A nanobody against a Fusobacterium FeoA family protein

The binder covers a surface that joins the target's N-terminal loop to a later helix and the neighboring strands, a mix of aromatic and charged side chains. The target is a FeoA family protein from Fusobacterium, or possibly one domain of it, and the binder is a nanobody (VHH).

Target sequence: MYPLYFCKKNKKLIIKEVKGSKNNIEKCVSRGFIPGTEISIQREEGENLVVFLNSSYFILSKELAFFIFVEEVKES

Starting nanobody: QVQLQESGGGLVQPGGSLRLSCAASGRTFSKRVMGWFRQAPGKGREFVASISPSGSITDYTDSVKGRFTISRDNAKNTMYLQMNNLKPEDTATYYCARSYDNSPDSPDDDDGHWGQGTQVTVSS

Folding the sequences together gives this model.
Amino acid sequence: MYPLYFCKKNKKLIIKEVKGSKNNIEKCVSRGFIPGTEISIQREEGENLVVFLNSSYFILSKELAFFIFVEEVKES
Amino acid sequence: QVQLQESGGGLVQPGGSLRLSCAASGRTFSKRVMGWFRQAPGKGREFVASISPSGSITDYTDSVKGRFTISRDNAKNTMYLQMNNLKPEDTATYYCARSYDNSPDSPDDDDGHWGQGTQVTVSS
Repeated sequence: MYPLYFCKKNKKLIIKEVKGSKNNIEKCVSRGFIPGTEISIQREEGENLVVFLNSSYFILSKELAFFIFVEEVKES
Repeated sequence: QVQLQESGGGLVQPGGSLRLSCAASGRTFSKRVMGWFRQAPGKGREFVASISPSGSITDYTDSVKGRFTISRDNAKNTMYLQMNNLKPEDTATYYCARSYDNSPDSPDDDDGHWGQGTQVTVSS
């Protein structure tokens, strides 16, 4: 389990934990960034990440992404 | 071809202190999230601490919170980990890491973004 920021783009990841302030956790949860959800980084744009989650693309600020922890999804 | 070099590891008694350094080459250090990970023998690599590009946001794994302090000096392309009140469970190889550059117009960032590691041993 490690921060989303340390992952290479286009890897299948699964969210394991969201840390940080209660307000920031609530912002992540309301946008669907919750444990068990698949996520991948599409690209970095300035202060933001463009991520793929729930069959859609989202813009995620670096401040919020800093506290999102993931694991790589293994495929057999 | 390592672009990150750790130093400052060693053998220390419980309760002691060490300061790790990670020297980075290249001009993108100030734009990258940096972090420390550690790996004990026979175990997976685990997150220890991370720091935002400006240094304004930091995070720590719970077992080191209040004892370890991550910092960076962007003018020197160097990141630090101050480790106080060391415990035997802190014994591991410590790796510095930088975030991948996932920008659309950057060269492929396929090189390793980990250092070679520095050993920290806390003997009881």

Residues are numbered sequentially along each chain, not by an antibody scheme. Nothing here is measured in a lab: all structures and outcomes are computed predictions. Each step makes one or two substitutions in the incumbent, the best design so far, and is judged against it.

1. Consider Ser52 to Phe together with Ile57 to Val, both in CDR2. Ser52 rests on the target's Phe66, and Ile57 on its Glu63, Phe66 and Phe67. Relative to the incumbent, predicted affinity is about level, and the pair is not kept. Phe52 extends to the target's Lys62 and Glu63, while the shorter Val57 lets go of Glu63. A gain and a loss may cancel, or neither may matter much.

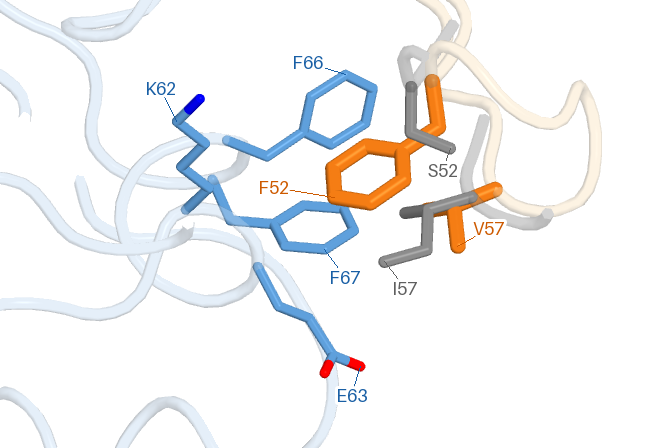
Ser52 to Phe and Ile57 to Val beside Lys62, Glu63, Phe66 and Phe67, with old side chains gray, new ones orange and target residues blue. These views use one predicted model apiece and draw its polar contacts as dashes; the text counts only contacts that most of the models share.

2. Val33 to Leu alters a CDR1 residue that lies against the target's Tyr5, Phe6 and Phe66. In the modelled complex, the variant binds about as favorably as the incumbent, which stays. Leucine meets the same three rings, so this aromatic patch appears to accept either aliphatic side chain.

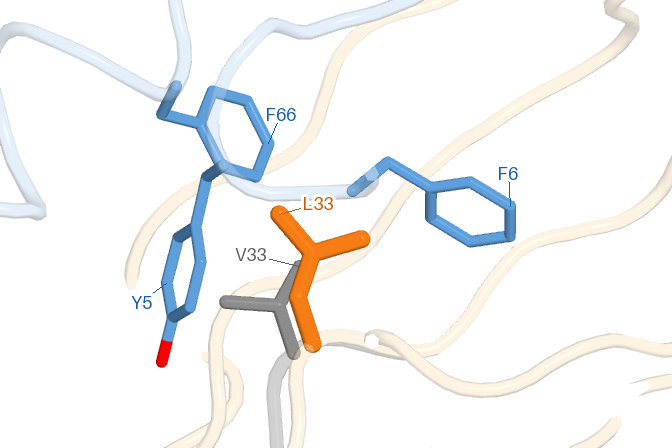
Val33 to Leu with target Tyr5, Phe6 and Phe66.

3. Ser99 to Val and Asn102 to Ile both fall in CDR3. Ser99 touches the target's Tyr5. Asn102 hydrogen bonds to the backbone of target Cys7 and Lys9, lies against Lys9 and Ile41, and bonds to Glu44 through its own main chain. With both substitutions, the predicted complex seems far more loosely bound, and they are dropped. The model finds no reliable placement for the binder. Losing the asparagine's polar side chain is a plausible cause, but Val99 could also be responsible.

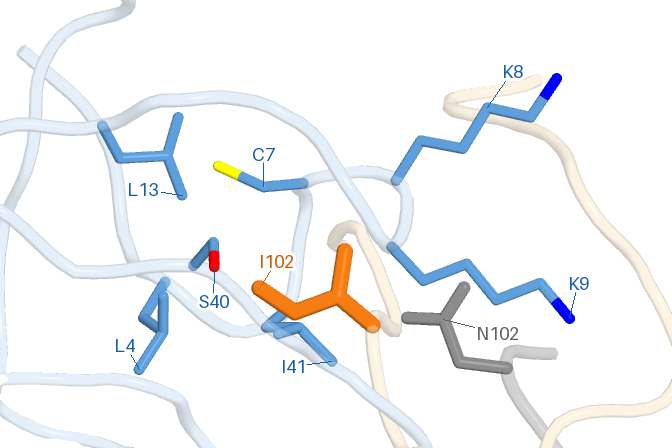
Asn102 to Ile, overlaid on the incumbent's pose, near target Cys7, Lys8, Lys9 and Ile41.

4. Gly35 to Lys puts a long, charged side chain at a CDR1 position that only grazes the target's Phe6. If we introduce it, we expect much looser binding, so Gly35 stays. No dependable binding mode emerges. Lysine probably lacks both room and a partner for its charge beside that ring.

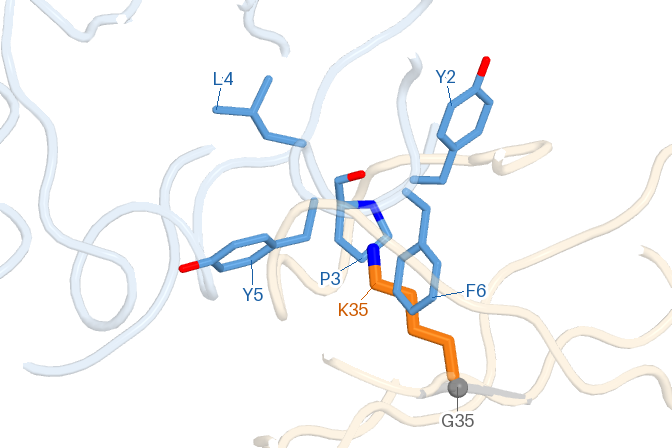
Gly35 to Lys, overlaid on the incumbent's pose, near target Tyr2, Pro3, Tyr5 and Phe6.

5. Ser52 to Tyr changes the CDR2 serine that rests on the target's Phe66. The variant is predicted to be about as good a binder as the incumbent and is not kept. Tyrosine spreads over the target's Lys62, Glu63 and Phe66 and hydrogen bonds to Glu47. As in step 1, a ring fits without clear benefit, perhaps because the added contacts lie at the exposed rim.

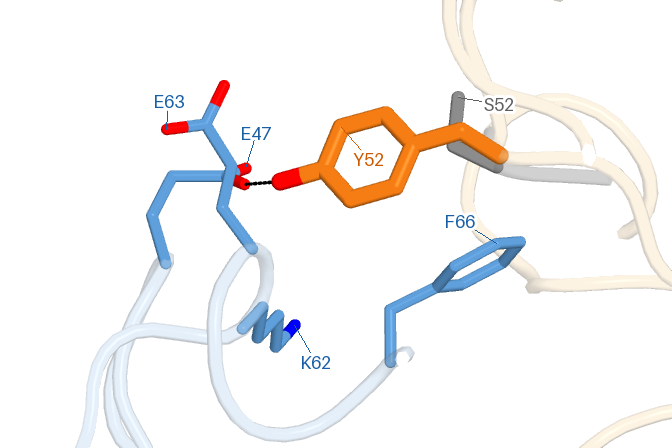
Ser52 to Tyr with target Glu47, Lys62, Glu63 and Phe66.

6. Ser50 to Arg enlarges a CDR2 residue that touches the target's Phe6 and Phe66. Computed affinity goes down, and the serine stays. Arginine reaches the target's Pro3 and Phe69 and hydrogen bonds to the Phe66 backbone, but it leaves Phe6. The binder's Ile57 and Asp59 also lose contacts on the helix, suggesting that the bulky newcomer displaces its neighbors.

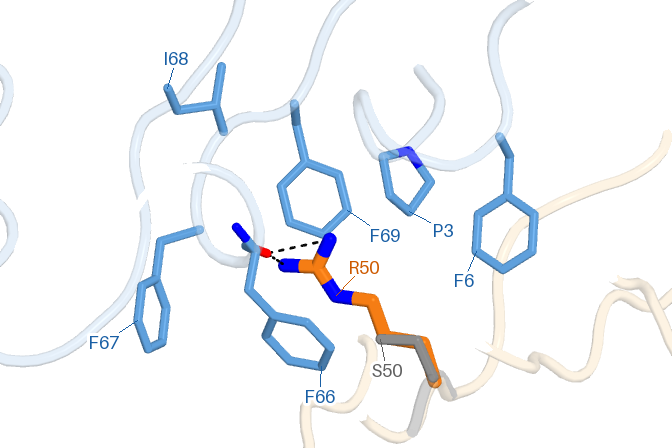
Ser50 to Arg with target Pro3, Phe6, Phe66 and Phe69.

7. Consider Met34 to Lys, in CDR1, where methionine hardly meets the target's Phe6. Relative to the incumbent, predicted affinity is lowered, and the substitution is dropped. Lysine is just as remote, yet the binder's Ala97 loses Phe6 and its Asp59 loses Phe67. This position usually points into a nanobody's core, so a buried charge may disturb the binding face indirectly.

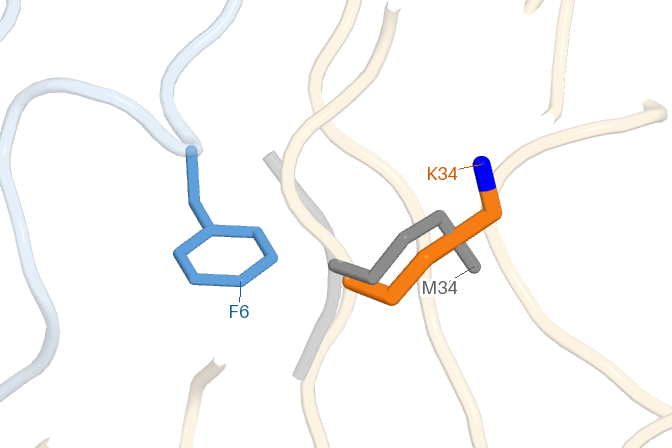
Met34 to Lys near target Phe6.

8. Ile57 to Leu reshapes the CDR2 side chain lying on the target's Glu63, Phe66 and Phe67. In the modelled complex, the variant binds more favorably and becomes the incumbent. Leucine keeps Glu63 and Phe66, though not Phe67. The binder's Asp59 trades contact with Phe66 for packing against Lys19, while its Tyr100 gains Phe6 and its Trp114 gains Tyr2. The different branching may let the whole binder settle better, although the local contacts alone do not explain the gain.

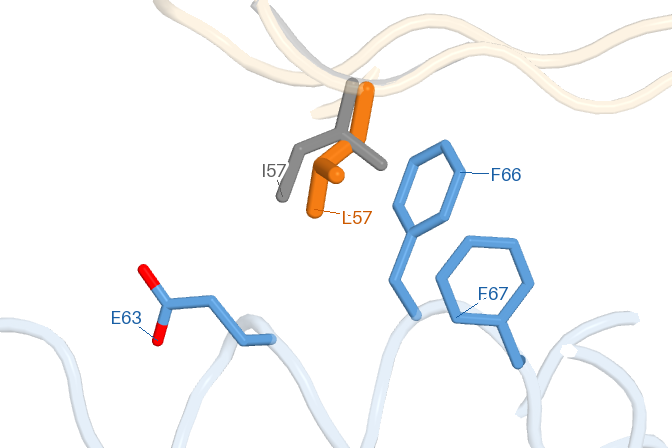
Ile57 to Leu with target Glu63, Phe66 and Phe67.

9. Met34 to Leu comes with Asp59 to Arg. Met34 only brushes the target's Phe6, while Asp59, in CDR2, touches Phe67 and forms a salt bridge with Lys19. With this pair, the predicted complex seems far more loosely bound, and the incumbent stands. Leu34 remains marginal to the interface. Arg59 spreads across the target's Lys19, Phe66, Phe67 and Phe69, but the salt bridge is gone, as is the backbone hydrogen bond from binder Tyr60 to Lys19. Charge reversal beside a lysine is the likely cause, though Leu34 may contribute.

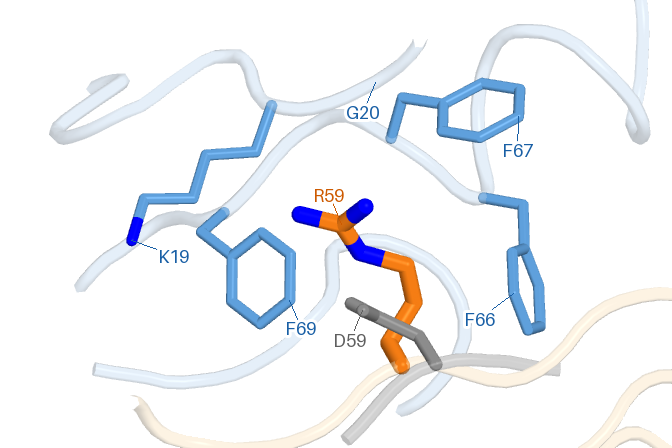
Asp59 to Arg with target Lys19, Phe66, Phe67 and Phe69.

10. Ser99 to Glu adds a negative charge to the CDR3 position touching the target's Tyr5. If we introduce it, we expect looser binding, so it is not carried forward. Glutamate still meets Tyr5 but lies close to the target's Glu44. Repulsion between the two acids probably outweighs the contacts gained elsewhere.

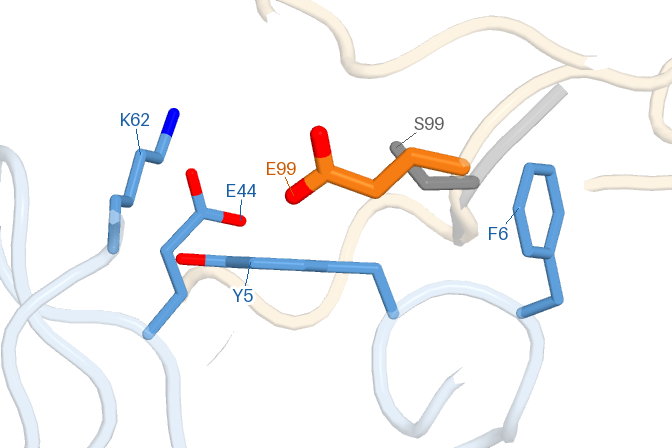
Ser99 to Glu with target Tyr5, Phe6, Glu44 and Lys62.

11. Gly35 to Phe is paired with Tyr100 to Arg. Gly35 skims the target's Phe6, and Tyr100, in CDR3, lies along Phe6, Cys7 and Lys8. The variant is predicted to be a far worse binder than the incumbent and is discarded. The model cannot settle on a trustworthy complex. Phenylalanine may crowd position 35, as lysine seems to, and arginine may be repelled by the target's Lys8 and Lys9. Either could suffice.

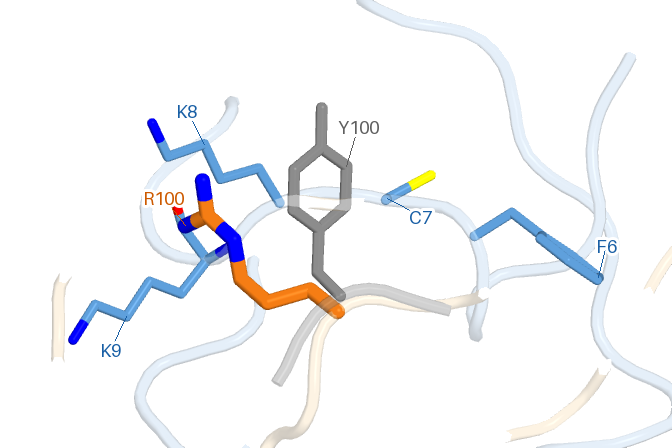
Tyr100 to Arg, overlaid on the incumbent's pose, near target Phe6, Cys7, Lys8 and Lys9.

12. Ile51 to Phe in CDR2 and Asp108 to Arg in CDR3 replace residues in faint contact with the target's Phe66 and Lys9, respectively. Computed affinity falls, and neither is kept. The Phe51 backbone hydrogen bonds to the target's Tyr5, while Arg108 finds no lasting partner. The binder's Val33, Ser50 and Leu57 all come off Phe66, which suggests that CDR2 shifts, though the two substitutions cannot be weighed separately.

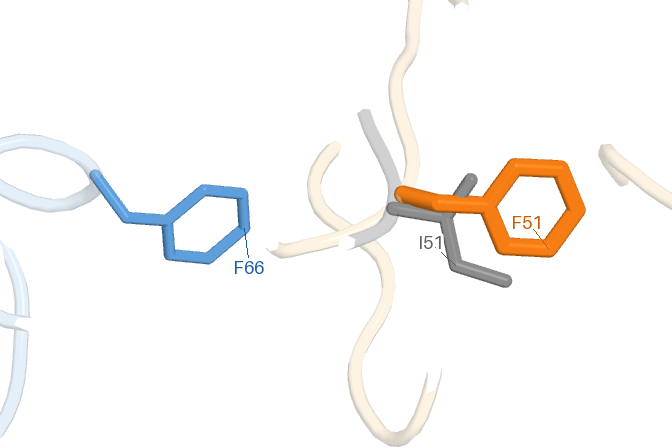
Ile51 to Phe near target Phe66.

13. Consider Asn102 to Gly, which removes the CDR3 side chain that bonds to the backbone of target Cys7 and Lys9 and touches Ile41. Relative to the incumbent, predicted affinity is lowered, so asparagine stays. Glycine makes only glancing contact with the target's Lys9, Arg43 and Glu44, and the position's hydrogen bonds vanish. A side chain here appears to anchor the loop.

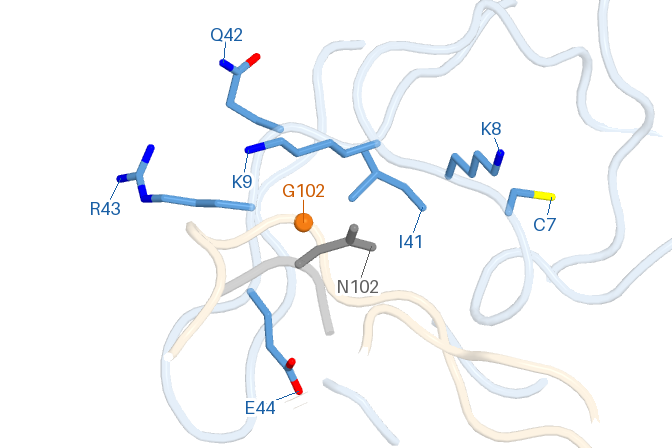
Asn102 to Gly with target Cys7, Lys9, Ile41, Arg43 and Glu44.

14. Asp59 to Leu accompanies Asn102 to Gly. The aspartate pairs with the target's Lys19 and touches Phe67, and the asparagine links Cys7, Lys9 and Glu44. In the modelled complex, the variant binds less favorably than the incumbent and is set aside. Leu59 covers the target's Lys19, Phe66, Phe67 and Phe69, but the salt bridge and the hydrogen bond from binder Tyr60 are lost. Gly102 keeps only a backbone bond to Glu44. Glycine alone is already unfavorable, so the most we can say of leucine is that it does not compensate.

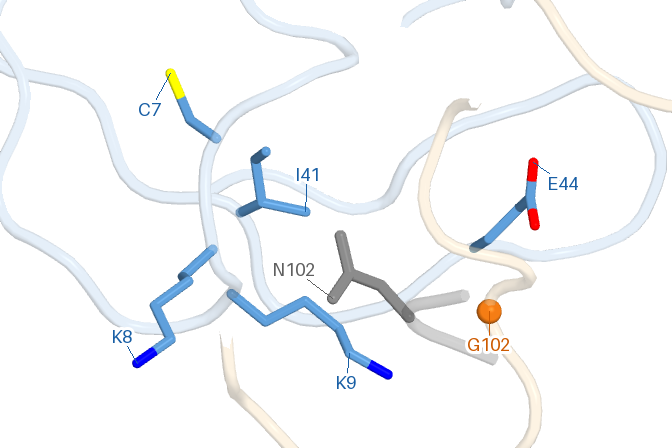
Asn102 to Gly with target Cys7, Lys9, Ile41 and Glu44.

15. Gly35 to Ala is combined with Asn102 to Tyr. Gly35 scarcely reaches the target's Phe6, while Asn102 bonds to Cys7, Lys9 and Glu44 and touches Ile41. With both substitutions, the predicted complex seems more tightly bound, and this design becomes the incumbent. Ala35 now packs against Phe6. Tyr102 hydrogen bonds to the backbone of target Leu4, Tyr5 and Cys7, keeps a main-chain bond with Glu44, and lies against Tyr5, Lys9, Ile41, Arg43 and Glu44. Binder Tyr100 gains a main-chain bond with Tyr5, although binder Arg32 loses its salt bridge to Glu44. A methyl group plausibly fills a small gap while tyrosine adds packing and polar anchoring, but neither is tested alone.

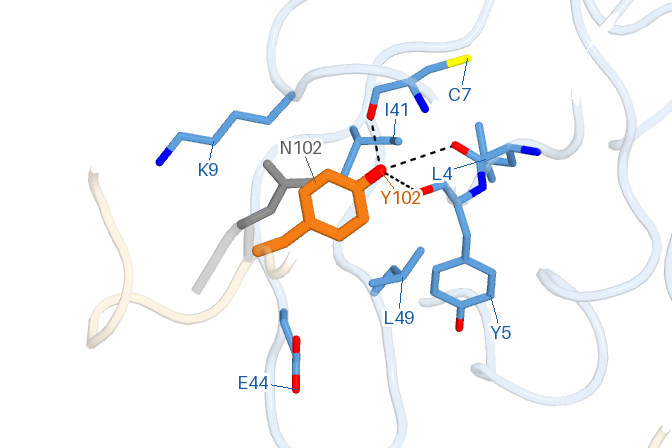
Asn102 to Tyr with target Leu4, Tyr5, Cys7, Lys9, Ile41 and Glu44.

16. Tyr100 to Pro replaces the CDR3 residue that lies along the target's Phe6, Cys7 and Lys8 and shares a main-chain hydrogen bond with Tyr5. If we introduce it, we expect looser binding, so tyrosine stays. Proline retains only Phe6, and the binder's Tyr102 loses its bond to Leu4. Lacking both a backbone NH and a long aromatic side chain, proline probably cannot hold CDR3 against the target's loop.

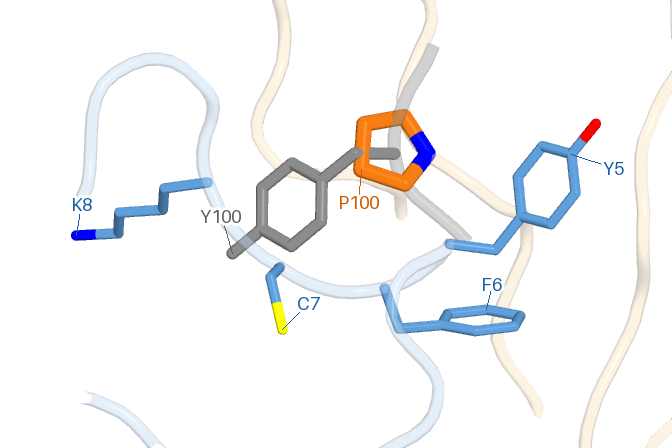
Tyr100 to Pro with target Tyr5, Phe6, Cys7 and Lys8.

17. Arg98 to Phe changes a residue at the base of CDR3 that has little contact with the target's Phe6. The variant is predicted to be a worse binder than the incumbent and is not kept. Phenylalanine is equally peripheral, and the binder's Asp108 and Asp111 even gain salt bridges to the target's Lys9 and Lys8. The contacts do not explain the loss, but arginine may help shape the acidic CDR3 loop.

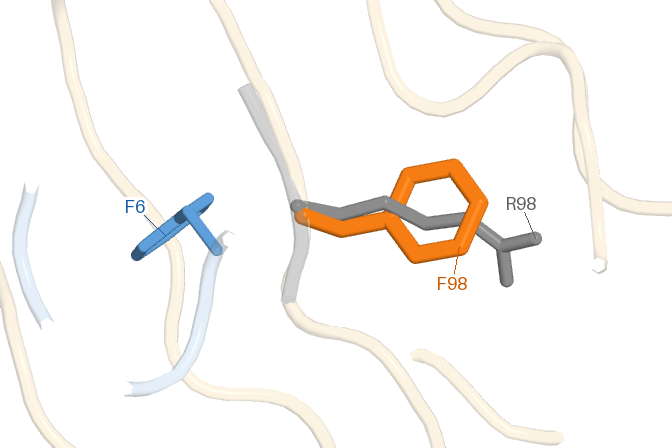
Arg98 to Phe near target Phe6.

The best design overall comes from step 15 and carries Gly35 to Ala, Ile57 to Leu and Asn102 to Tyr. It is predicted to bind far better than the starting nanobody, with a confidently modelled interface.

Final nanobody: QVQLQESGGGLVQPGGSLRLSCAASGRTFSKRVMAWFRQAPGKGREFVASISPSGSLTDYTDSVKGRFTISRDNAKNTMYLQMNNLKPEDTATYYCARSYDYSPDSPDDDDGHWGQGTQVTVSS

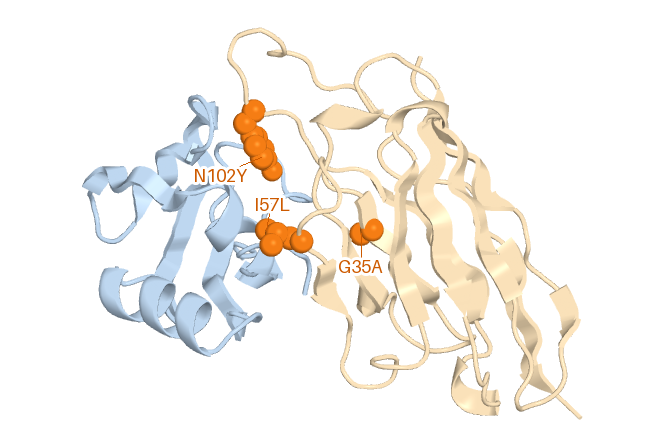
The whole final complex, with the target pale blue, the binder pale orange and the side chains that differ from the start as orange spheres.

The predictions favor a binder that fits closely around the target's Tyr5, Phe6 and Phe66. On the binder, that means valine or leucine at 33, small residues such as alanine at 35 and serine at 50 and 99, and leucine at 57 against the helix. Position 52 accepts serine or an aromatic ring. Framework residues Phe37, Phe47 and Trp114 cover the target's Tyr2, Pro3 and Phe69.

In CDR3, the predictions favor tyrosine at 100 along the target's N-terminal loop, and a side chain at 102 that both packs and hydrogen bonds to the target's backbone, with tyrosine in the best design. Aspartate at 59, next to the target's Lys19, is worth keeping, although its replacements appear only in paired substitutions.

The models argue against bulk at binder positions 35 and 50, an acid at 99 near the target's Glu44, proline at 100 and glycine at 102. With less certainty, they disfavor positive charges facing the target's lysines. Binder Met34 and Arg98 are best left in place despite their minimal contact with the target.